Engineer: A tyrosine on one of the target's helices meets a phenylalanine, an isoleucine and a proline from our nanobody. The target is the DNA-binding domain-containing protein of the methylated-DNA-[protein]-cysteine S-methyltransferase family, from Alphaproteobacteria.

The target sequence is: MTRTYKSFEAIYALVKEVPPGQAASYGMIASLIQGATARIVGYAMAATPEGQGIPWQRIINSAGKISERDGATRQRDRLTAEGIAFTKSGKVDWKKCRWEGPSEAWLEIHKVDFMDFLEIQSKWPGR

The starting nanobody, numbered sequentially rather than by an antibody scheme, is: QVQLQESGGGLVQAGGSLRLSCAASGNISSIDFIGWYRQAPGKEREFVAAIIPDDSTYYADSVKGRFTISRDNAKNTVYLQMNSLKPEDTAVYYCASGRFEYWGQGTQVTVSS

Predicted starting complex, target first:
């Protein structure tokens, strides 16, 4: 196998499927992209260029928290403006805001079997 | 705490090559990756390439197969080898750490037709 160039493009396209008012974990995004890991999704979010319409703010850790870092307040403010509430401990309520997955069009275009998708989804946080 | 300095830009004819360097100094253990970005006049900054700690590499589709990112850990330097350059590659190129915590002042690349 030739070492191929890897692209964040698939990750960005999938992240664009997360609507305002919802959130996904890095692992949720990775679970729908062959060969991706939560770590790779984290790098893609950290590498996100401005002005491209990529809602990087909607991707948080599986505990429902934003890790402390420069920019954590900006991320939290954006999520709050989109209608996501944080508990006293700084966690989102996954039952209220968890992204339920991409559109049927996305699943069809990427040839993801619906039963396979349900199995993947069953492992997402807060079920 | 971390300084990033780009070099290697210039004027080149279409089809030509350039190699950009991003030298890192200071507390470099605090950065998780170095990425290359570019911004043409009147356009938004776009992702070009990144190299992460395990040496995995990632590219924008527009440069895939033409550009190669690499790292020399002994020199704390990340390189961007740009081959088969096109006028559309004309931009100021920046290197930056993750989430743009640290970034350089940029180096101009101009590709003439």
């Amino acid at each position: 196998m030739t070492r191929t160039y890897k692209s964040f493009e698939a990750i960005y396209a999938l992240v664009k499927e997360v609507p305002p008012g919802q959130a996904a974990s890095y692992g949720m995004i990775a679970s729908l992209i062959q060969g991706a890991t939560a770590r790779i999704v984290g790098y893609a979010m950290a590498a996100t260029p401005e002005g491209q319409g990529i809602p990087w703010q909607r991707i948080i850790n599986s505990a429902g928290k934003i890790s402390e870092r420069d920019g954590a307040t900006r991320q939290r403010d954006r999520l709050t403006a989109e209608g996501i509430a944080f508990t006293k401990s700084g966690k989102v309520d996954w039952k209220k805001c968890r992204w339920e997955g991409p559109s049927e069009a996305w699943l069809e275009i990427h040839k993801v079997d619906f039963m396979d998708f349900l199995e993947i989804q069953s492992k997402w946080p807060g079920r | 705490q971390v300084q990033l300095q780009e070099s290697g830009g210039g004027l080149v004819q279409a089809g030509g090559s350039l190699r950009l360097s991003c030298a890192a100094s200071g507390n470099i253990s605090s950065i998780d990756f170095i990425g290359w970005y570019r911004q043409a006049p009147g356009k938004e900054r776009e992702f070009v390439a990144a190299i992460i700690p395990d040496d995995s590499t990632y590219y924008a589709d527009s440069v895939k197969g033409r550009f190669t990112i690499s790292r020399d850990n002994a020199k704390n330097t990340v390189y961007l080898q740009m081959n088969s350059l096109k006028p559309e590659d004309t931009a100021v190129y920046y290197c930056a750490s993750g989430r743009f915590e640290y970034w350089g002042q940029g180096t101009q690349v101009t590709v003439s037709s």

Analyst: That is the target's Tyr43, near Ile40, Ala46 and Ala47. The nanobody also touches the stretch from Tyr5 to Glu9. All structures and binding effects here are computed from a predicted interface, not measured. Each mutant is compared with the parent, the best design up to that point.

Engineer: What does mutating the nanobody's tyrosine 59 to alanine, in CDR2, do?

Analyst: It gives a large predicted loss. Tyr59 rests against the target's Tyr5, and its backbone hydrogen-bonds to the backbone of Lys6. The mutant cannot be placed reliably on the target. Alanine could still make a backbone bond, so the missing ring contact may be what matters in this parent.

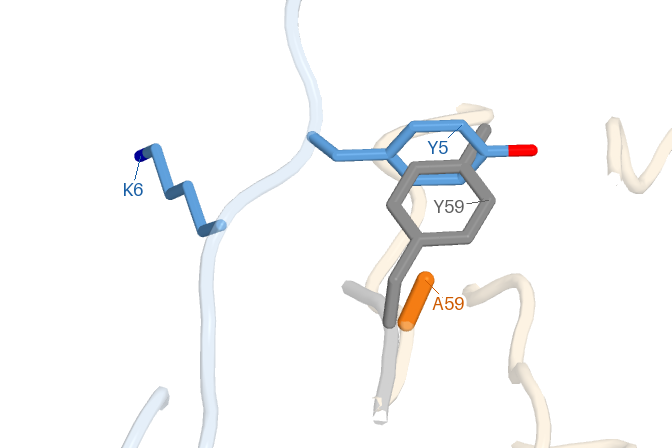
Tyrosine 59 to alanine near the target's Tyr5 and Lys6, with the old side chain gray, the new one orange and target residues blue. In every panel, a dashed line is a polar contact in that particular model; only those that persist from model to model count as bonds in the text.

Engineer: And aspartate 54 to serine, in the same loop?

Analyst: The predicted loss is large. Asp54 forms a salt bridge with the target's Arg39. Serine is shorter and uncharged, and no dependable binding arrangement emerges, which suggests that this parent relies on the charge pair.

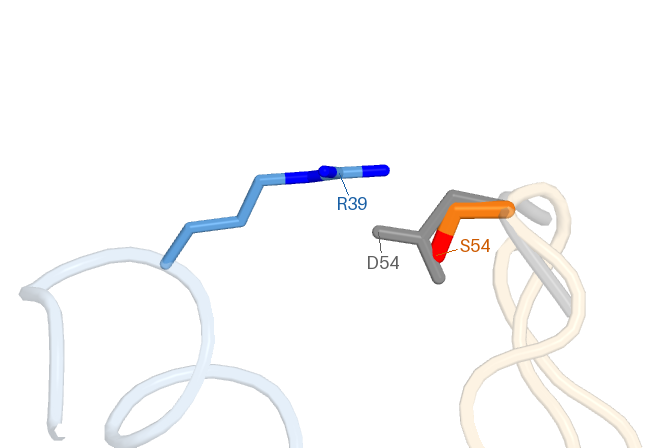
Aspartate 54 to serine, overlaid on the parent's pose beside the target's Arg39.

Engineer: How about tyrosine 58 to arginine, also in CDR2?

Analyst: That brings a large predicted loss. Tyr58 lies against the target's Lys6, Phe8 and Ile40, a largely nonpolar surface suited to a flat ring. Arginine would put a flexible, positive side chain there, close to a lysine. That mismatch may be why its docking is so uncertain.

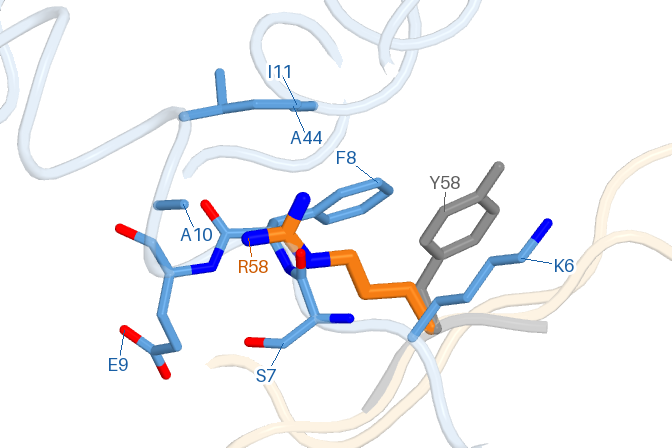
Tyrosine 58 to arginine, overlaid on the parent's pose near the target's Lys6, Ser7 and Phe8.

Engineer: Suppose we pair isoleucine 52 to valine with tyrosine 58 to glutamine.

Analyst: Together they produce a large predicted loss. Ile52, in CDR2, touches the target's Tyr43, and valine is one carbon smaller. Glutamine replaces the ring against Phe8 and Ile40 with a polar amide. Both plausibly thin the nonpolar contact, but the complex is unresolved and I cannot divide the blame.

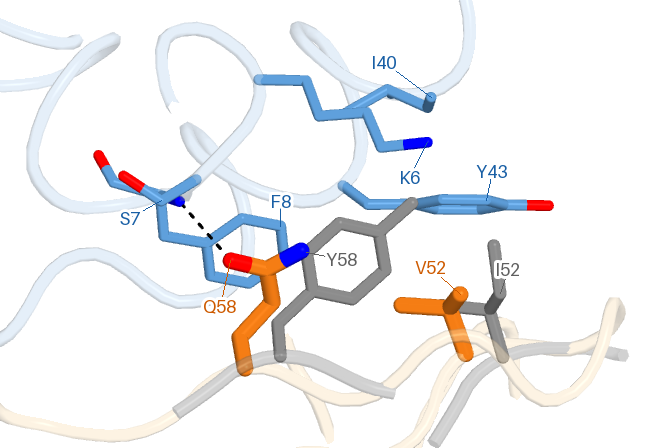
Isoleucine 52 to valine and tyrosine 58 to glutamine, with the target's Lys6, Phe8, Ile40 and Tyr43.

Engineer: Over in CDR3, what about glutamate 101 to asparagine?

Analyst: It comes out as a large predicted loss. Glu101 sits near the target's Asp70, so removing its charge might be expected to ease repulsion. Instead the nanobody has no well-defined placement. The parent's contacts do not explain this.

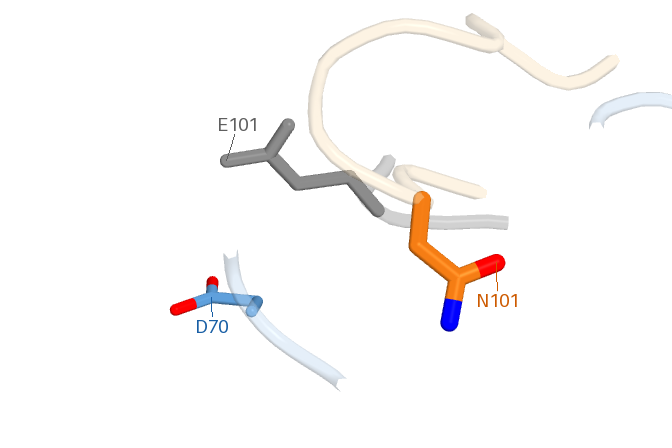
Glutamate 101 to asparagine, overlaid on the parent's pose near the target's Asp70.

Engineer: What happens with isoleucine 52 to phenylalanine plus phenylalanine 100 to serine?

Analyst: This is a predicted gain, and the mutant becomes the parent. Phe52 keeps the contact with the target's Tyr43, now ring against ring. In CDR3, Phe100 lies on the target's Thr48 and Pro49, whereas Ser100 makes no consistent contact.

The nanobody also shifts. Its Asp54 gains a hydrogen bond to Tyr43, Tyr58 reaches that same ring, and Asp61 gains a backbone hydrogen bond with the target's Glu9. The nanobody's Phe33 and Pro53 leave Tyr43, and Tyr59 loses its backbone bond to Lys6. A better fit around Tyr43 is plausible, but this pair alone cannot show which mutation is responsible.

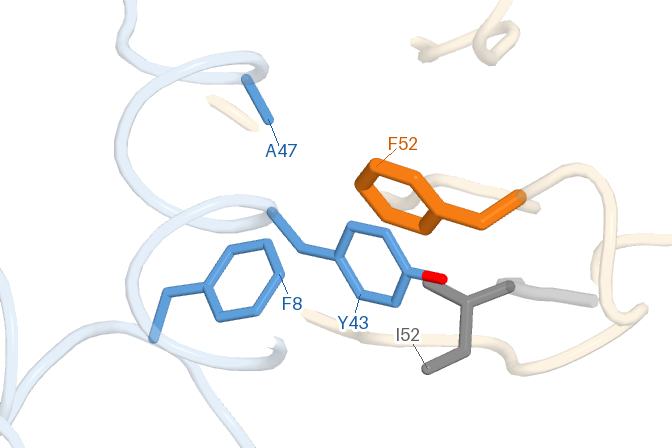
Isoleucine 52 to phenylalanine, with the target's Phe8, Tyr43 and Ala47.

Engineer: From that parent, how does threonine 57 to serine fare?

Analyst: Predicted binding is essentially unchanged, so the parent stays. Neither side chain holds a steady contact from this CDR2 position, and threonine's methyl group seems dispensable. Elsewhere, a backbone hydrogen bond between the nanobody's Arg99 and the target's Arg74 disappears at no evident cost.

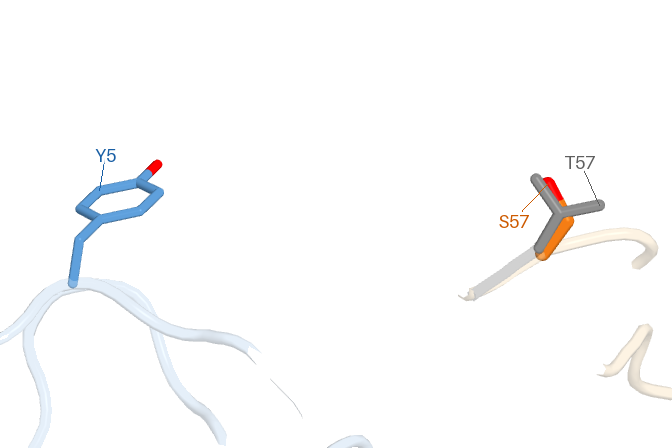
Threonine 57 to serine, near the target's Tyr5.

Engineer: And tyrosine 58 to tryptophan together with glycine 98 to leucine?

Analyst: The pair gives a large predicted loss. Tyr58 now fits against the target's Phe8, Ile40 and Tyr43, while Gly98 in CDR3 only grazes Ala46. Both replacements add bulk, and no convincing complex forms. Either could crowd the interface, and leucine also restricts a backbone that glycine leaves flexible.

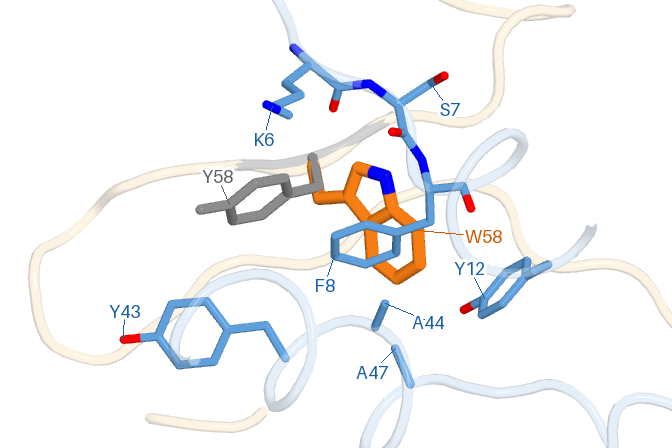
Tyrosine 58 to tryptophan, overlaid on the parent's pose near the target's Phe8, Tyr43 and Ala47.

Engineer: What about tyrosine 58 to isoleucine alone?

Analyst: A large loss is predicted, with no trustworthy docking. Isoleucine is hydrophobic, but short and branched near the backbone. It probably cannot span the target's Phe8, Ile40 and Tyr43 as the flat tyrosine ring does.

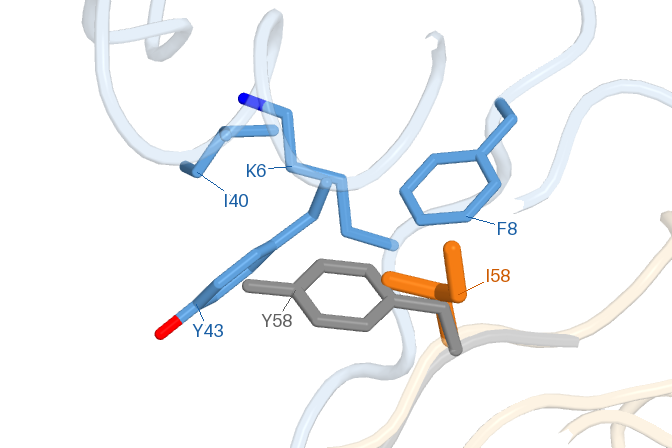
Tyrosine 58 to isoleucine, overlaid on the parent's pose among the target's Lys6, Phe8, Ile40 and Tyr43.

Engineer: How does serine 56 to aspartate, in CDR2, turn out?

Analyst: It yields a predicted gain and is carried forward in the new parent. Ser56 only brushes the target's Tyr43, whereas Asp56 forms a salt bridge with Lys6. The backbone bond between the nanobody's Tyr59 and Lys6 also returns. Meanwhile Asp54 gives up its salt bridge to Arg39 and its hydrogen bond to Tyr43. Holding Lys6 by both side chain and backbone seems to outweigh those losses.

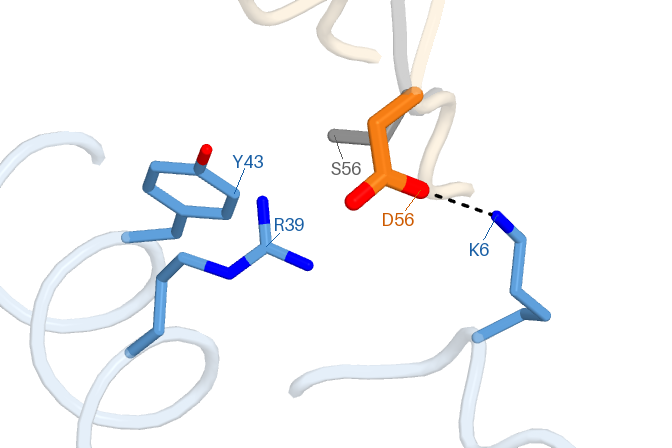
Serine 56 to aspartate, with the target's Lys6, Arg39 and Tyr43.

Engineer: What does arginine 99 to valine do in CDR3?

Analyst: It causes a large predicted loss and leaves the binding position uncertain. Arg99 has no lasting target contact in this parent, so the contacts offer no explanation. An effect on the loop's shape is possible, but that is a guess.

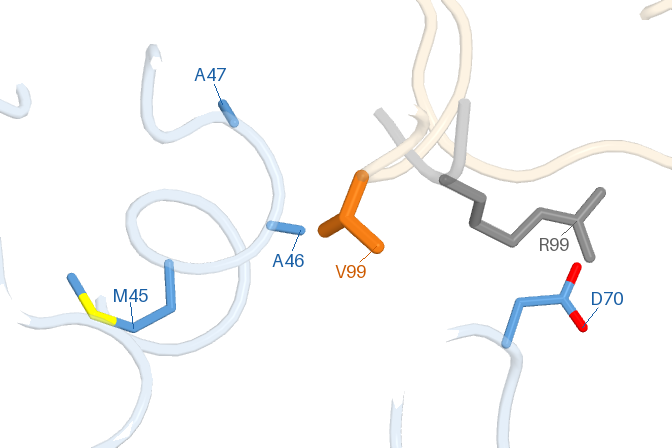
Arginine 99 to valine, overlaid on the parent's pose near the target's Met45, Ala46, Ala47 and Asp70.

Engineer: And tyrosine 58 to asparagine?

Analyst: The result is a large predicted loss. In this parent Tyr58 touches the target's Lys6, Phe8, Ile40 and Tyr43, linking the early loop to the helical surface. A small polar amide would probably leave much of that surface uncovered, and the mutant finds no reliable seat.

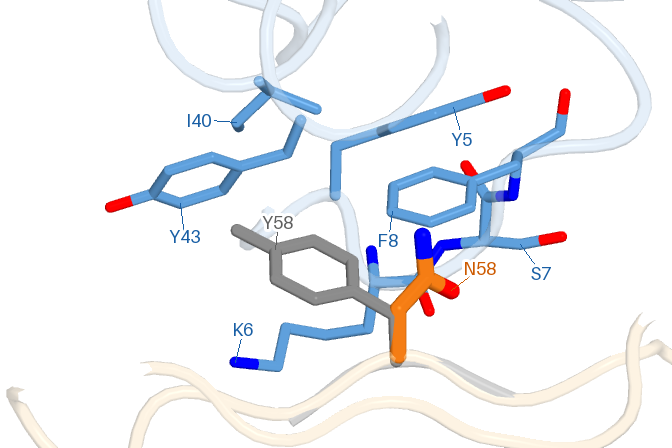
Tyrosine 58 to asparagine, overlaid on the parent's pose near the target's Lys6, Phe8, Ile40 and Tyr43.

Engineer: Take phenylalanine 33 to tyrosine with tyrosine 59 to methionine.

Analyst: That combination is a large predicted loss, with no clear bound arrangement. Phe33, in CDR1, sits on the target's Ala46 and Ala47, where an added hydroxyl might lack room or a partner. Tyr59 contributes a backbone bond to Lys6, which methionine could in principle keep. That makes position 33 a suspect, though neither mutation is isolated.

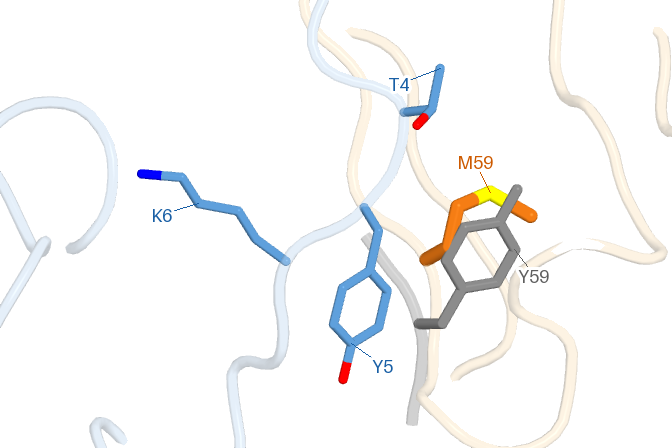
Tyrosine 59 to methionine, beside the target's Thr4, Tyr5 and Lys6.

Engineer: What about phenylalanine 52 to tryptophan?

Analyst: Predicted binding suffers a large loss. Phe52 now touches both Phe8 and Tyr43 of the target. Tryptophan remains aromatic, yet the mutant cannot be positioned with confidence, perhaps because its double ring is too wide for that space.

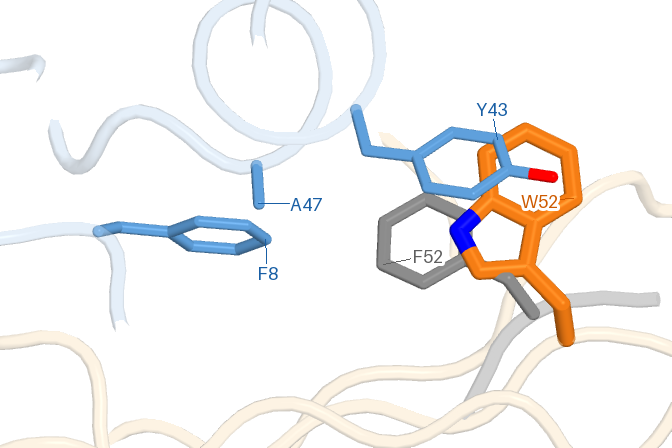
Phenylalanine 52 to tryptophan, overlaid on the parent's pose near the target's Phe8, Tyr43 and Ala47.

Engineer: How does tyrosine 58 to leucine compare with the parent?

Analyst: It shows a large predicted loss and no settled docking. Leucine offers nonpolar surface to the target's Phe8, Ile40 and Tyr43, but lacks tyrosine's length and flat face. As with isoleucine, hydrophobicity alone appears insufficient here.

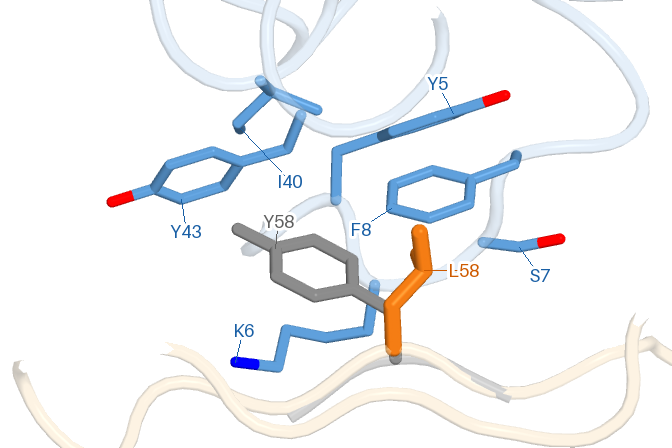
Tyrosine 58 to leucine, overlaid on the parent's pose near the target's Lys6, Phe8, Ile40 and Tyr43.

Engineer: And tyrosine 59 to glutamate?

Analyst: The prediction is about level, and the parent is kept. Tyr59's backbone bond to the target's Lys6 gives way to a glancing contact from Glu59. Alanine's loss comes in the starting design, where the ring rests on the target's Tyr5. That contact is absent in this parent, which may explain the tolerance, although the replacements differ too.

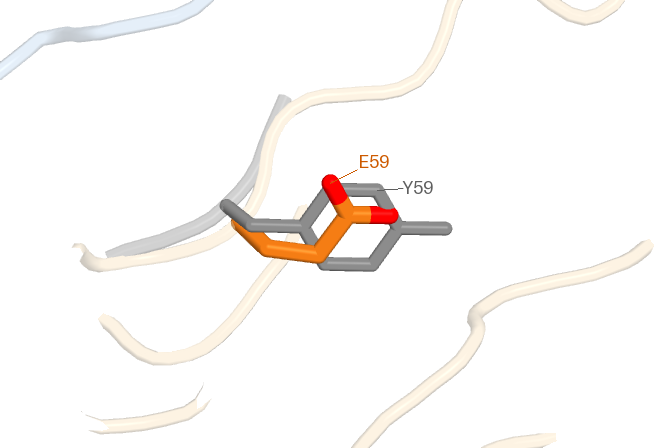
Tyrosine 59 to glutamate, with no target residue close enough to be drawn.

Engineer: What comes of glycine 98 to histidine with arginine 99 to lysine?

Analyst: A large predicted loss follows, and the complex is poorly defined. Histidine adds a ring where Gly98 just reaches the target's Ala46, so crowding is possible. Lysine preserves the charge of Arg99, which has no steady partner. Since valine at 99 is also a predicted loss, I cannot assign this one to histidine alone.

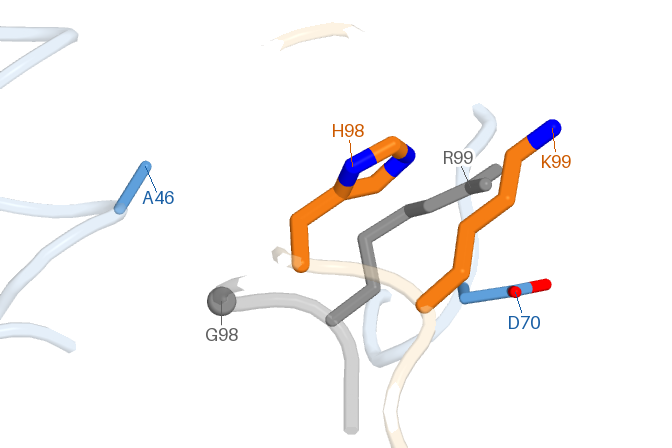
Glycine 98 to histidine and arginine 99 to lysine, overlaid on the parent's pose near the target's Ala46 and Asp70.

Engineer: What if we revert phenylalanine 52 to isoleucine?

Analyst: The reversion is a large predicted loss. Ile52 still touches the target's Tyr43 but misses Phe8. The nanobody's Pro53 returns to Tyr43, while Tyr58 loses contact with it. This isolates position 52 in the current parent, and suggests that phenylalanine both bridges the two target rings and helps seat Tyr58.

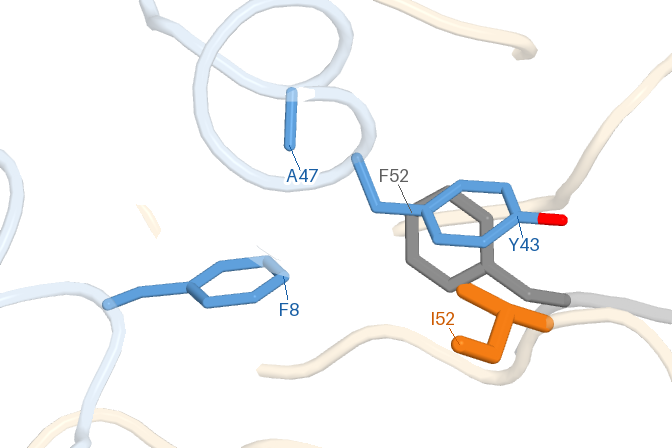
Phenylalanine 52 to isoleucine, with the target's Phe8, Tyr43 and Ala47.

Engineer: And phenylalanine 33 to tryptophan?

Analyst: That is a large predicted loss, without a credible placement. Phe33 lies on the target's Ala46 and Ala47, whose small side chains let it approach the helix closely. A larger ring may push the surfaces apart, which would also fit the loss in the mutant containing Tyr33.

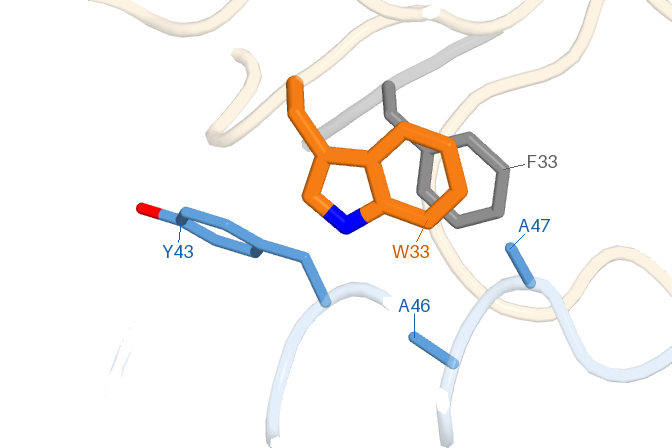
Phenylalanine 33 to tryptophan, near the target's Tyr43, Ala46 and Ala47.

Engineer: Which design is best overall?

Analyst: The one carrying isoleucine 52 to phenylalanine, serine 56 to aspartate and phenylalanine 100 to serine. It is a large predicted gain over the start, although confidence in its modelled interface is only moderate.

Its sequence is: QVQLQESGGGLVQAGGSLRLSCAASGNISSIDFIGWYRQAPGKEREFVAAIFPDDDTYYADSVKGRFTISRDNAKNTVYLQMNSLKPEDTAVYYCASGRSEYWGQGTQVTVSS

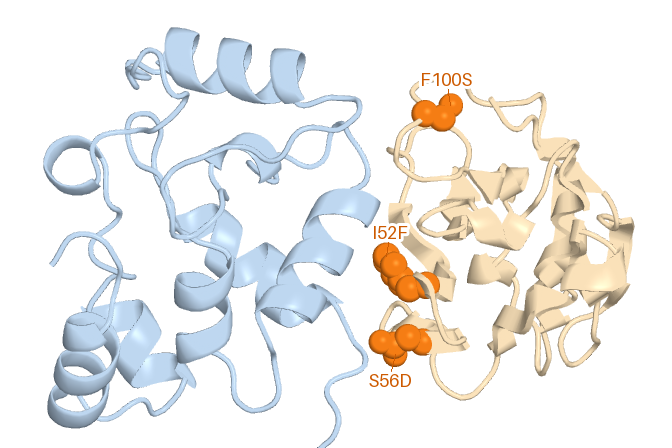
The final complex, with the target pale blue, the nanobody pale orange and side chains that differ from the start as orange spheres.

Engineer: So what does this target want from a binder?

Analyst: The predictions favor closely fitted aromatic rings: Tyr58 across the target's Lys6, Phe8, Ile40 and Tyr43, Phe52 against Phe8 and Tyr43, and Phe33 on Ala46 and Ala47. Beside them, they favor an acidic side chain at 56 to pair with Lys6.

The nanobody's framework contributes in the model too, though no mutant tests it. Tyr37 and Phe47 cover the target's Ala47 and Pro49, and Asp61 hydrogen-bonds to Ser7. In CDR3, Glu101 ends up in a salt bridge with the target's Arg74.

The predictions disfavor aliphatic, polar or positive replacements at 58, isoleucine at 52, and tryptophan at 33 or 52. They also argue for keeping Asp54, Arg99 and Glu101, and more tentatively Gly98, even where contacts do not show why. Serine at 57 and glutamate at 59 appear tolerated, but neither offers a predicted gain.